Substitutions in a minibinder against an Actinomycetota transcriptional repressor

The target, a transcriptional repressor from Actinomycetota: MSGRWTPRRRHHVHDPVPLAGAPVTTNRPRRTRQQSAVLEALGSRTDFVAAQELHVAMARAGHKVALATVYRALQSFDEAGEVDTLVTEGGETLYRACRTTAHHHHLVCRECGDTVEIDGPAVEQWSEQIAAQHGFSEVSHTVELYGRCSACS

The starting 90-residue minibinder: SMSAEEAKDLIRIFVTEQFKRMLKAGRISEAELRELLRRAERMVSGASDRTALEIARRMLEERRLAQILAEFIANGGDDGADFLRYIDAQ

Predicted complex (target, then binder):
Amino acid sequence: MSGRWTPRRRHHVHDPVPLAGAPVTTNRPRRTRQQSAVLEALGSRTDFVAAQELHVAMARAGHKVALATVYRALQSFDEAGEVDTLVTEGGETLYRACRTTAHHHHLVCRECGDTVEIDGPAVEQWSEQIAAQHGFSEVSHTVELYGRCSACS
Amino acid sequence: SMSAEEAKDLIRIFVTEQFKRMLKAGRISEAELRELLRRAERMVSGASDRTALEIARRMLEERRLAQILAEFIANGGDDGADFLRYIDAQ
Repeated sequence: MSGRWTPRRRHHVHDPVPLAGAPVTTNRPRRTRQQSAVLEALGSRTDFVAAQELHVAMARAGHKVALATVYRALQSFDEAGEVDTLVTEGGETLYRACRTTAHHHHLVCRECGDTVEIDGPAVEQWSEQIAAQHGFSEVSHTVELYGRCSACS
Repeated sequence: SMSAEEAKDLIRIFVTEQFKRMLKAGRISEAELRELLRRAERMVSGASDRTALEIARRMLEERRLAQILAEFIANGGDDGADFLRYIDAQ
């Protein structure tokens, strides 16, 4: 009877995928210098990364940015749809620059957050088949798999 | 070395993230989110510099403490020093 509504994220089938290397522009008038540095550092990577790891990498590259500033920037980008996020079972949020690489999917341990990047052509093929069966074109998808790794089983 | 101001900012950031996860999971409403954020701000603003620094340090070392703090606040906890005593007793 009762419908519990749990919005994950707005469906964005019609949203264009930003080109690799192109400036990401949202509703904000412009980015601060620190925000640009965070986004650039994130965009130079292909993996999901914790804010603390990104902060360490930025410090090694000579950027003197407080950790809270890195977190605020990443949250701002998330709210603007400029980054992808996933949450480990340990409660940590990981970030990746949005759609700057081929469609990669992740298998995440619910318990410890261990993450394996998987290349899933079967998911791509299945998605395309379903879209074609229903007369859709230019479809996109997001797929993340959650389970328990062997160390946590 | 982290300043007390930065420590308080980090606590706000981590707890807000946890409440937003609760909202997304359907565990709380938008109105409840706003109320929990007000409670969190009162706790953080009222915390001594020493308490804020310790909470932030603990949460950076053990990220699950952010979830535990969010639950502590949701269950009526309103004092950072009490939170530290609570987790030390576990």

The site on the target had two parts. A helical surface presented Leu67, Ala68, Tyr71, Arg72, Gln75 and Glu79, with Gln52 nearby. Beside it, strands and a connecting loop presented Val87, Gly90, Gly91, Glu92 and Thr93. The binder laid helix 1 across both parts, while the junction of helices 3 and 4 met the target's Leu67, Gly90 and Glu92.

All structures and outcomes here are computed predictions, untested by experiment. Each candidate was compared with the parent sequence, meaning the best design up to that point.

The first candidate carried R63E in helix 4, where the binder's Arg63 formed a salt bridge with the target's Glu92. For this variant, the predicted affinity held steady, and the parent sequence was kept. In a shifted pose, Glu63 lay against the like-charged Glu92 but hydrogen-bonded to the target's Tyr71, and the backbone of binder Leu60 bonded to target Gln52. These gains may have offset the repulsion.

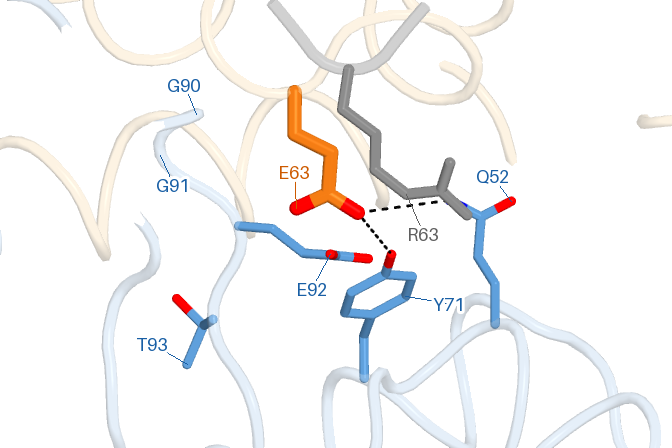
R63E near the target's Gln52, Tyr71 and Glu92, with the old side chain gray, the new one orange and target residues blue. Dashes in these pictures mark polar contacts in a single prediction; only those that persist from model to model count as bonds in the text.

F14Y added a hydroxyl to the binder's Phe14, a helix 1 residue that rested against the target's Tyr71. This substitution was predicted to hinder binding and was dropped. No reliable pose emerged, so the cause is uncertain, but there may have been neither room nor a hydrogen-bond partner for the hydroxyl.

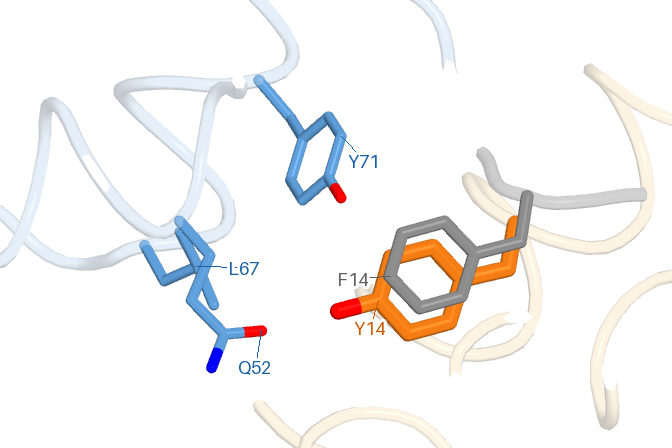
F14Y with the target's Gln52, Leu67 and Tyr71.

Q18S shortened Gln18, a helix 1 residue with no lasting target contact. The computed call was no difference, and Gln18 stayed. Serine made no lasting contact either, which probably explains the indifference.

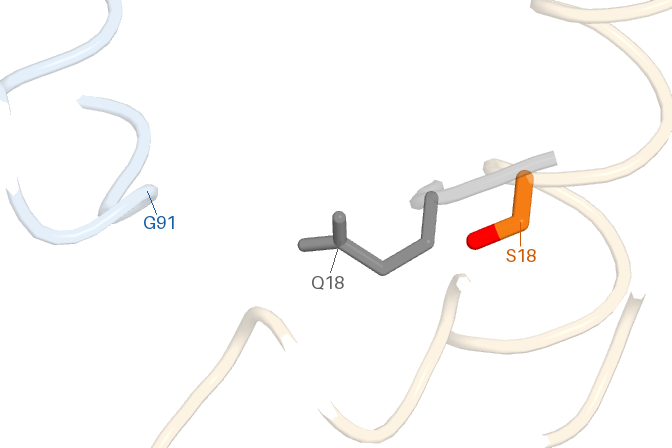
Q18S with the target's Gly91.

F14L returned to the binder's Phe14, replacing the ring beside the target's Tyr71 with a branched aliphatic side chain. The predicted affinity improved, and this candidate became the parent sequence. Leu14 still lay against Tyr71. Together with the tyrosine result, this suggests that the position suited a compact, wholly nonpolar group. An aromatic residue on a target does not always need an aromatic partner.

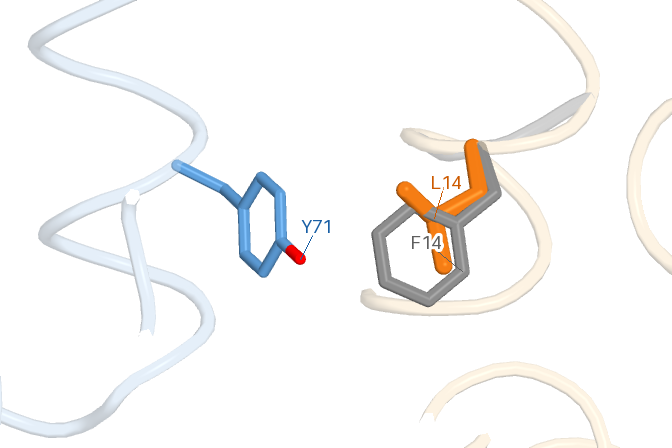
F14L beside the target's Tyr71.

L33V trimmed Leu33 in helix 2, which did not engage the target. It was binding-neutral in the model and was not carried forward. Valine also stayed out of the interface, and the binder apparently tolerated the smaller side chain.

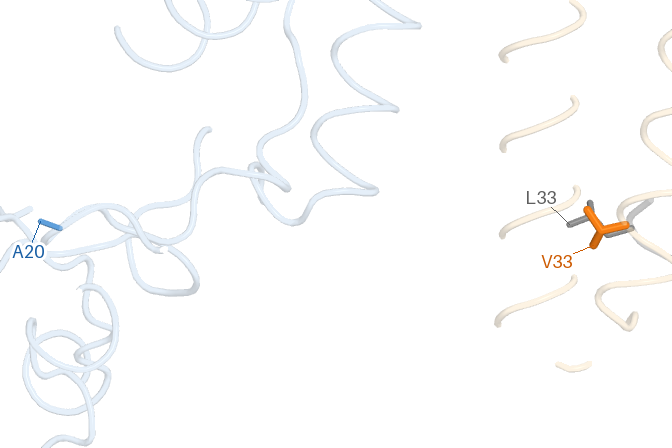
L33V with the target's Ala20.

The next candidate combined I13Q and L60H. The binder's Ile13, in helix 1, touched the target's Ala68, Tyr71 and Arg72, while Leu60, in helix 3, touched the target's Gln52 and Leu67. The predicted call was far worse, and both were discarded. The binder could no longer be placed with confidence. Making these hydrophobic residues polar probably spoiled the central packing, although the loss cannot be assigned to either alone.

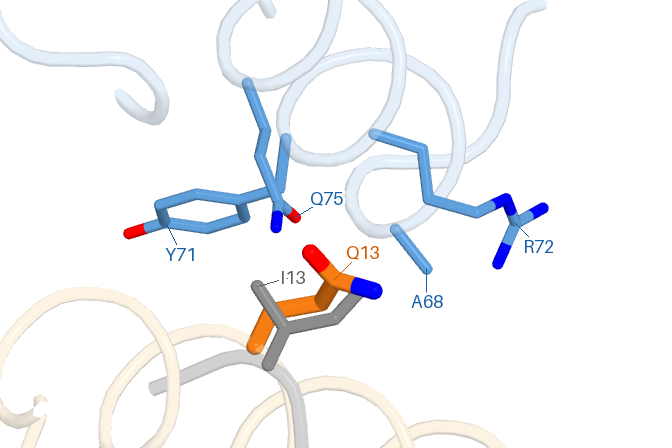
I13Q among the target's Ala68, Tyr71, Arg72 and Gln75.

A25D put a negative charge on helix 1 at Ala25, which had no regular partner on the target. The modelled affinity held steady, leaving the parent sequence unchanged. Aspartate found no partner either, so its charge probably mattered little.

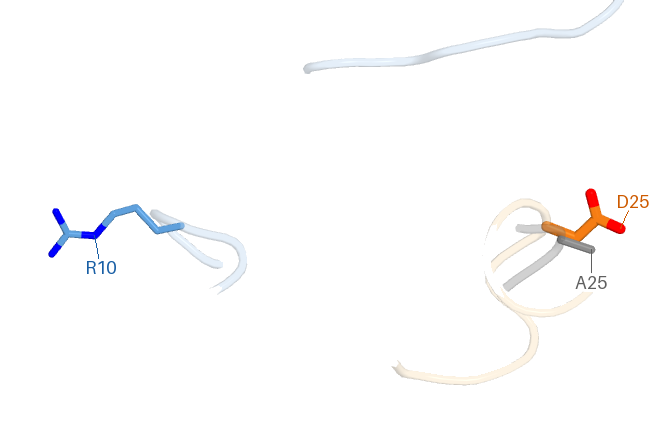
A25D with the target's Arg10.

R63P replaced the binder's Arg63, which in this parent sequence hydrogen-bonded to the target's Tyr71, lay against Gly91 and Glu92, and formed a salt bridge with the latter. The substitution was predicted to help binding and was kept. Pro63 rested on Glu92, and the pose moved so that binder Leu60 reached target Tyr71. Proline restricts the backbone and is often comfortable at the start of a helix, so it may have set this junction in a favorable shape. As with R63E, the salt bridge seemed dispensable.

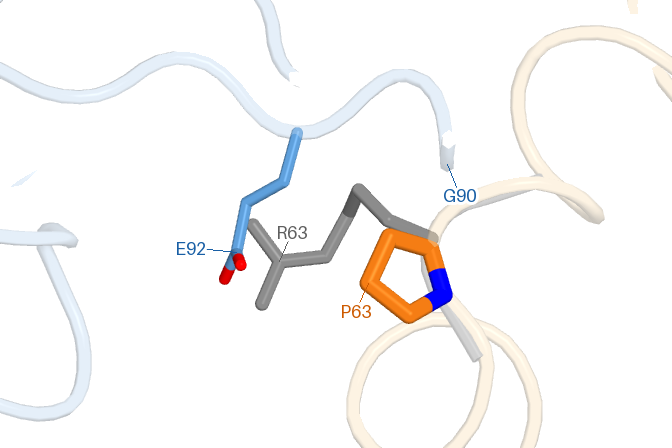
R63P beside the target's Gly90 and Glu92.

E17S shortened Glu17 in helix 1, which hydrogen-bonded to the target's Thr93. The computed call was worse, so Glu17 remained. Ser17 only grazed the target's Gln75. As the pose shifted, binder Arg21 lost its contact with target Val87, although binder Arg64 gained contacts with the target's Gly90 and Glu89 backbone. Serine was probably too short to span the gap usefully.

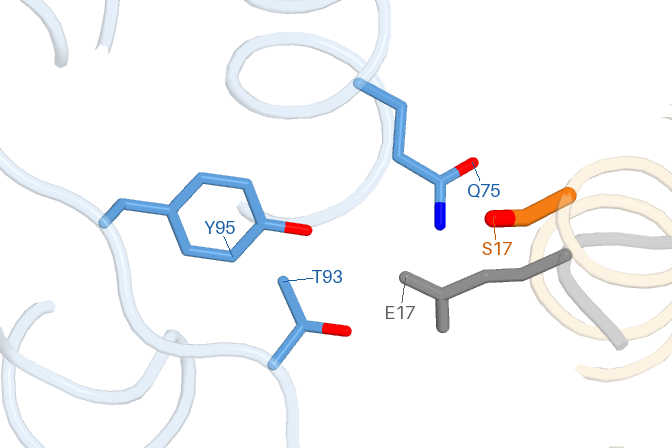
E17S with the target's Gln75, Thr93 and Tyr95.

E32R reversed the charge of Glu32, a helix 2 residue outside the interface. For this variant, the expected affinity stayed about level, and the substitution was not kept. Arg32 likewise made no stable target contact. Binder Leu10 lost its contact with target Ala68, apparently at little cost.

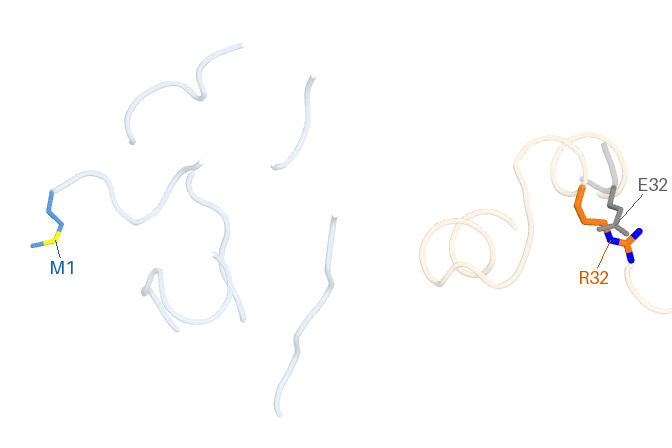
E32R with the target's Met1.

R21K and E32D came together. The binder's Arg21, in helix 1, lay against the target's Val87 and hydrogen-bonded to Thr93 and the Gly91 backbone, whereas binder Glu32 had no such partners. The pair was predicted to hinder binding and was set aside. In an altered pose, Lys21 kept only the Thr93 bond, and Asp32 remained uninvolved. Lysine lacks arginine's broad guanidinium group, which can bridge neighboring acceptors. That makes R21K a plausible cause, though it was not tried alone.

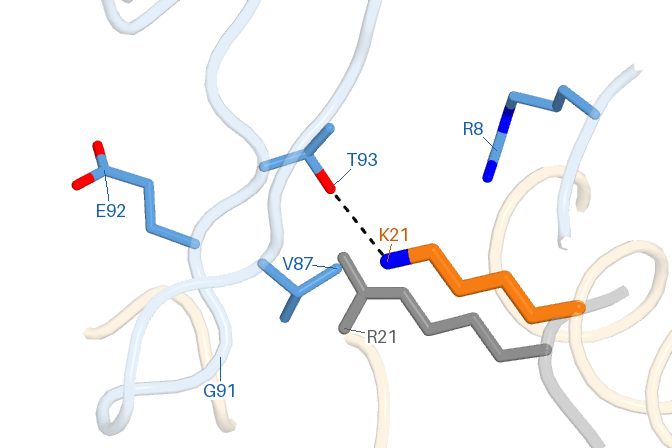
R21K with the target's Val87, Gly91 and Thr93.

Another candidate paired I13V with E17M. The binder's Ile13 touched the target's Tyr71 and Arg72, and its Glu17 bonded to target Thr93. The predicted call was better, and both entered the parent sequence. Val13 kept the same partners, while Met17 settled against the target's Tyr71 and Gln75. The pose shifted, separating binder Glu6 from target Ala68 and binder Arg21 from target Val87. Methionine has the reach that serine lacked, and added packing around Tyr71 may have outweighed those losses, but neither substitution can take sole credit.

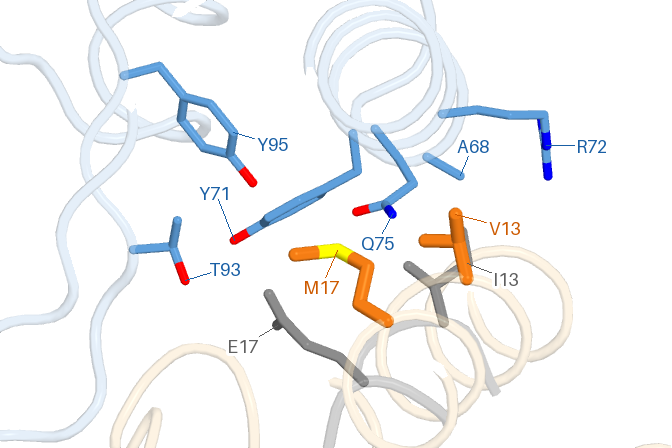
I13V and E17M with the target's Tyr71, Arg72, Gln75 and Thr93.

P63Q and R64Y changed neighbors in helix 4, where Pro63 rested on the target's Glu92 and Arg64 on its Gly90. For this variant, the predicted affinity declined, and the parent sequence stood. With the binder repositioned, Gln63 still met Glu92, but Tyr64 only brushed Gly90. Lost proline rigidity, poorer contact with the loop, or both could have been responsible.

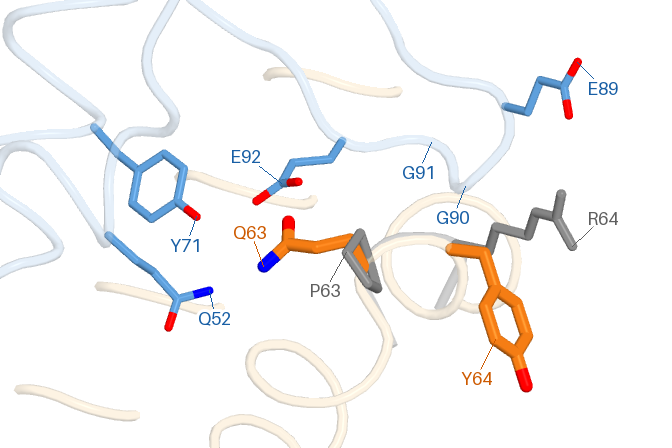
P63Q and R64Y near the target's Glu89, Gly90, Gly91 and Glu92.

D9Q removed the charge from Asp9 in helix 1, which touched the target's Ala68 and formed a salt bridge with its Arg72. In the model this hindered binding, so Asp9 was retained. The pose moved, and Gln9 offered only a hydrogen bond to Arg72. A neutral amide was probably a weaker partner than a carboxylate for that positive side chain.

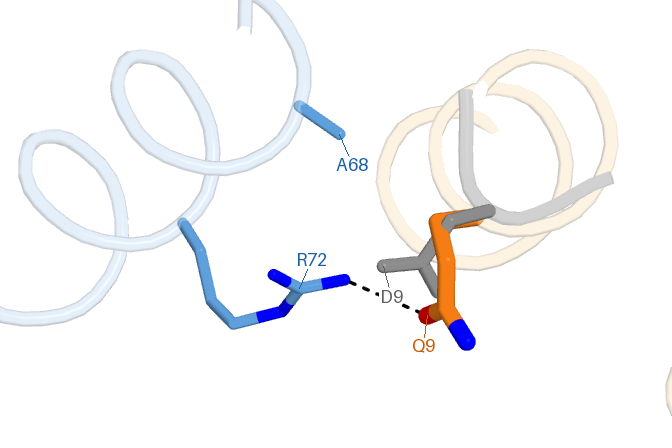
D9Q with the target's Ala68 and Arg72.

A74K placed a lysine in helix 4 at Ala74, which lay away from the target. The computed call was no difference, and alanine stayed. Although the pose shifted, Lys74 formed no persistent contact and was probably too distant to contribute.

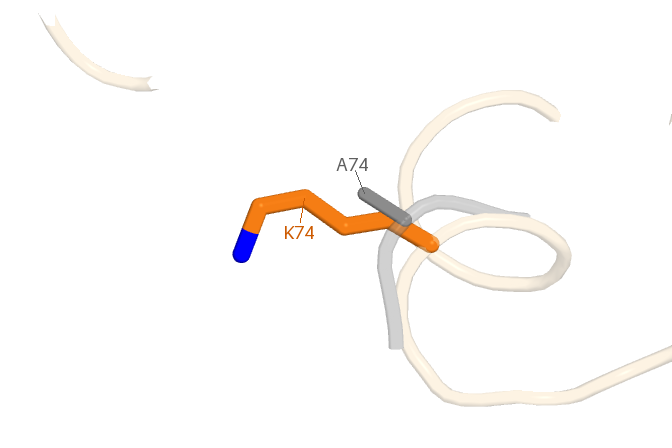
A74K, with no target residue near enough to be drawn.

R64Y was then made by itself, replacing the binder arginine that lay against the target's Gly90. The predicted affinity held steady, and Arg64 was kept. The pose moved and Tyr64 again only skimmed Gly90. Since this was tolerated alone, the decline of the earlier pair probably depended on losing Pro63.

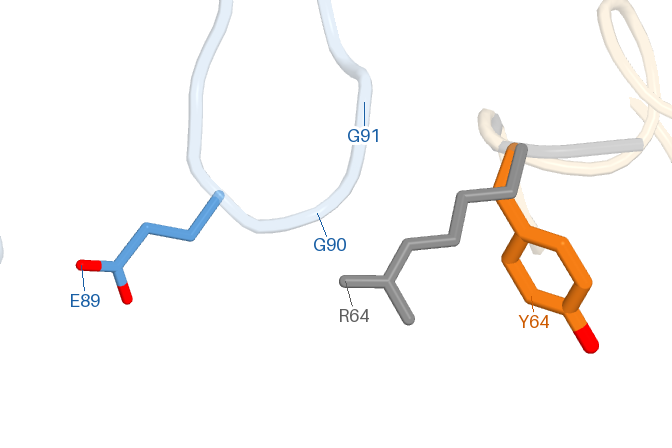
R64Y beside the target's Glu89, Gly90 and Gly91.

The best design overall carried I13V, F14L, E17M and R63P. It was predicted to bind far better than the starting design, and its interface was modelled with confidence.

Its sequence: SMSAEEAKDLIRVLVTMQFKRMLKAGRISEAELRELLRRAERMVSGASDRTALEIARRMLEEPRLAQILAEFIANGGDDGADFLRYIDAQ

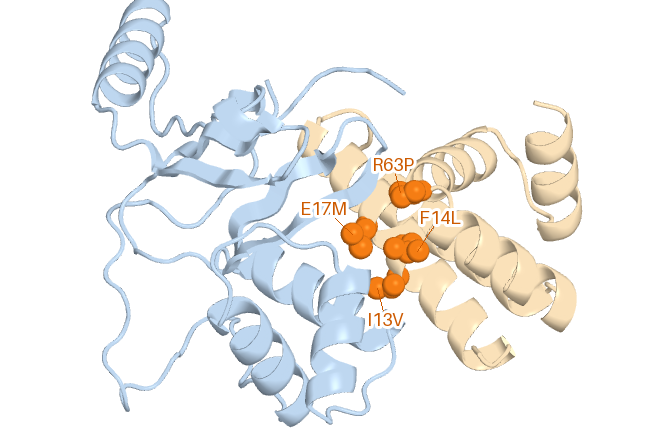
The final complex, with the target pale blue, the binder pale orange and the side chains that differ from the start as orange spheres.

For this target, the predictions favor a nonpolar cluster around its Tyr71, supplied by the binder's Leu10, Val13, Leu14 and Met17, with Leu60 covering the target's Leu67 and Gln52. They prefer leucine to an aromatic ring at binder position 14, and support a small hydrophobic residue at 13 paired with a long one at 17. Around this cluster, they favor binder Asp9 opposite target Arg72, proline at binder position 63 against target Glu92, and probably arginine at 21 reaching target Thr93. Binder Lys20 formed a salt bridge with target Glu79, but like Leu10 it was never varied.

The predictions argue against tyrosine at binder position 14, serine at 17, a neutral amide at 9 and, most strongly, polar residues at 13 and 60 together. The substitutions tried singly at 18, 25, 32, 33, 64 and 74 made little computed difference, so the target-facing side of helix 1 and the junction at positions 60 and 63 appear to deserve the most care.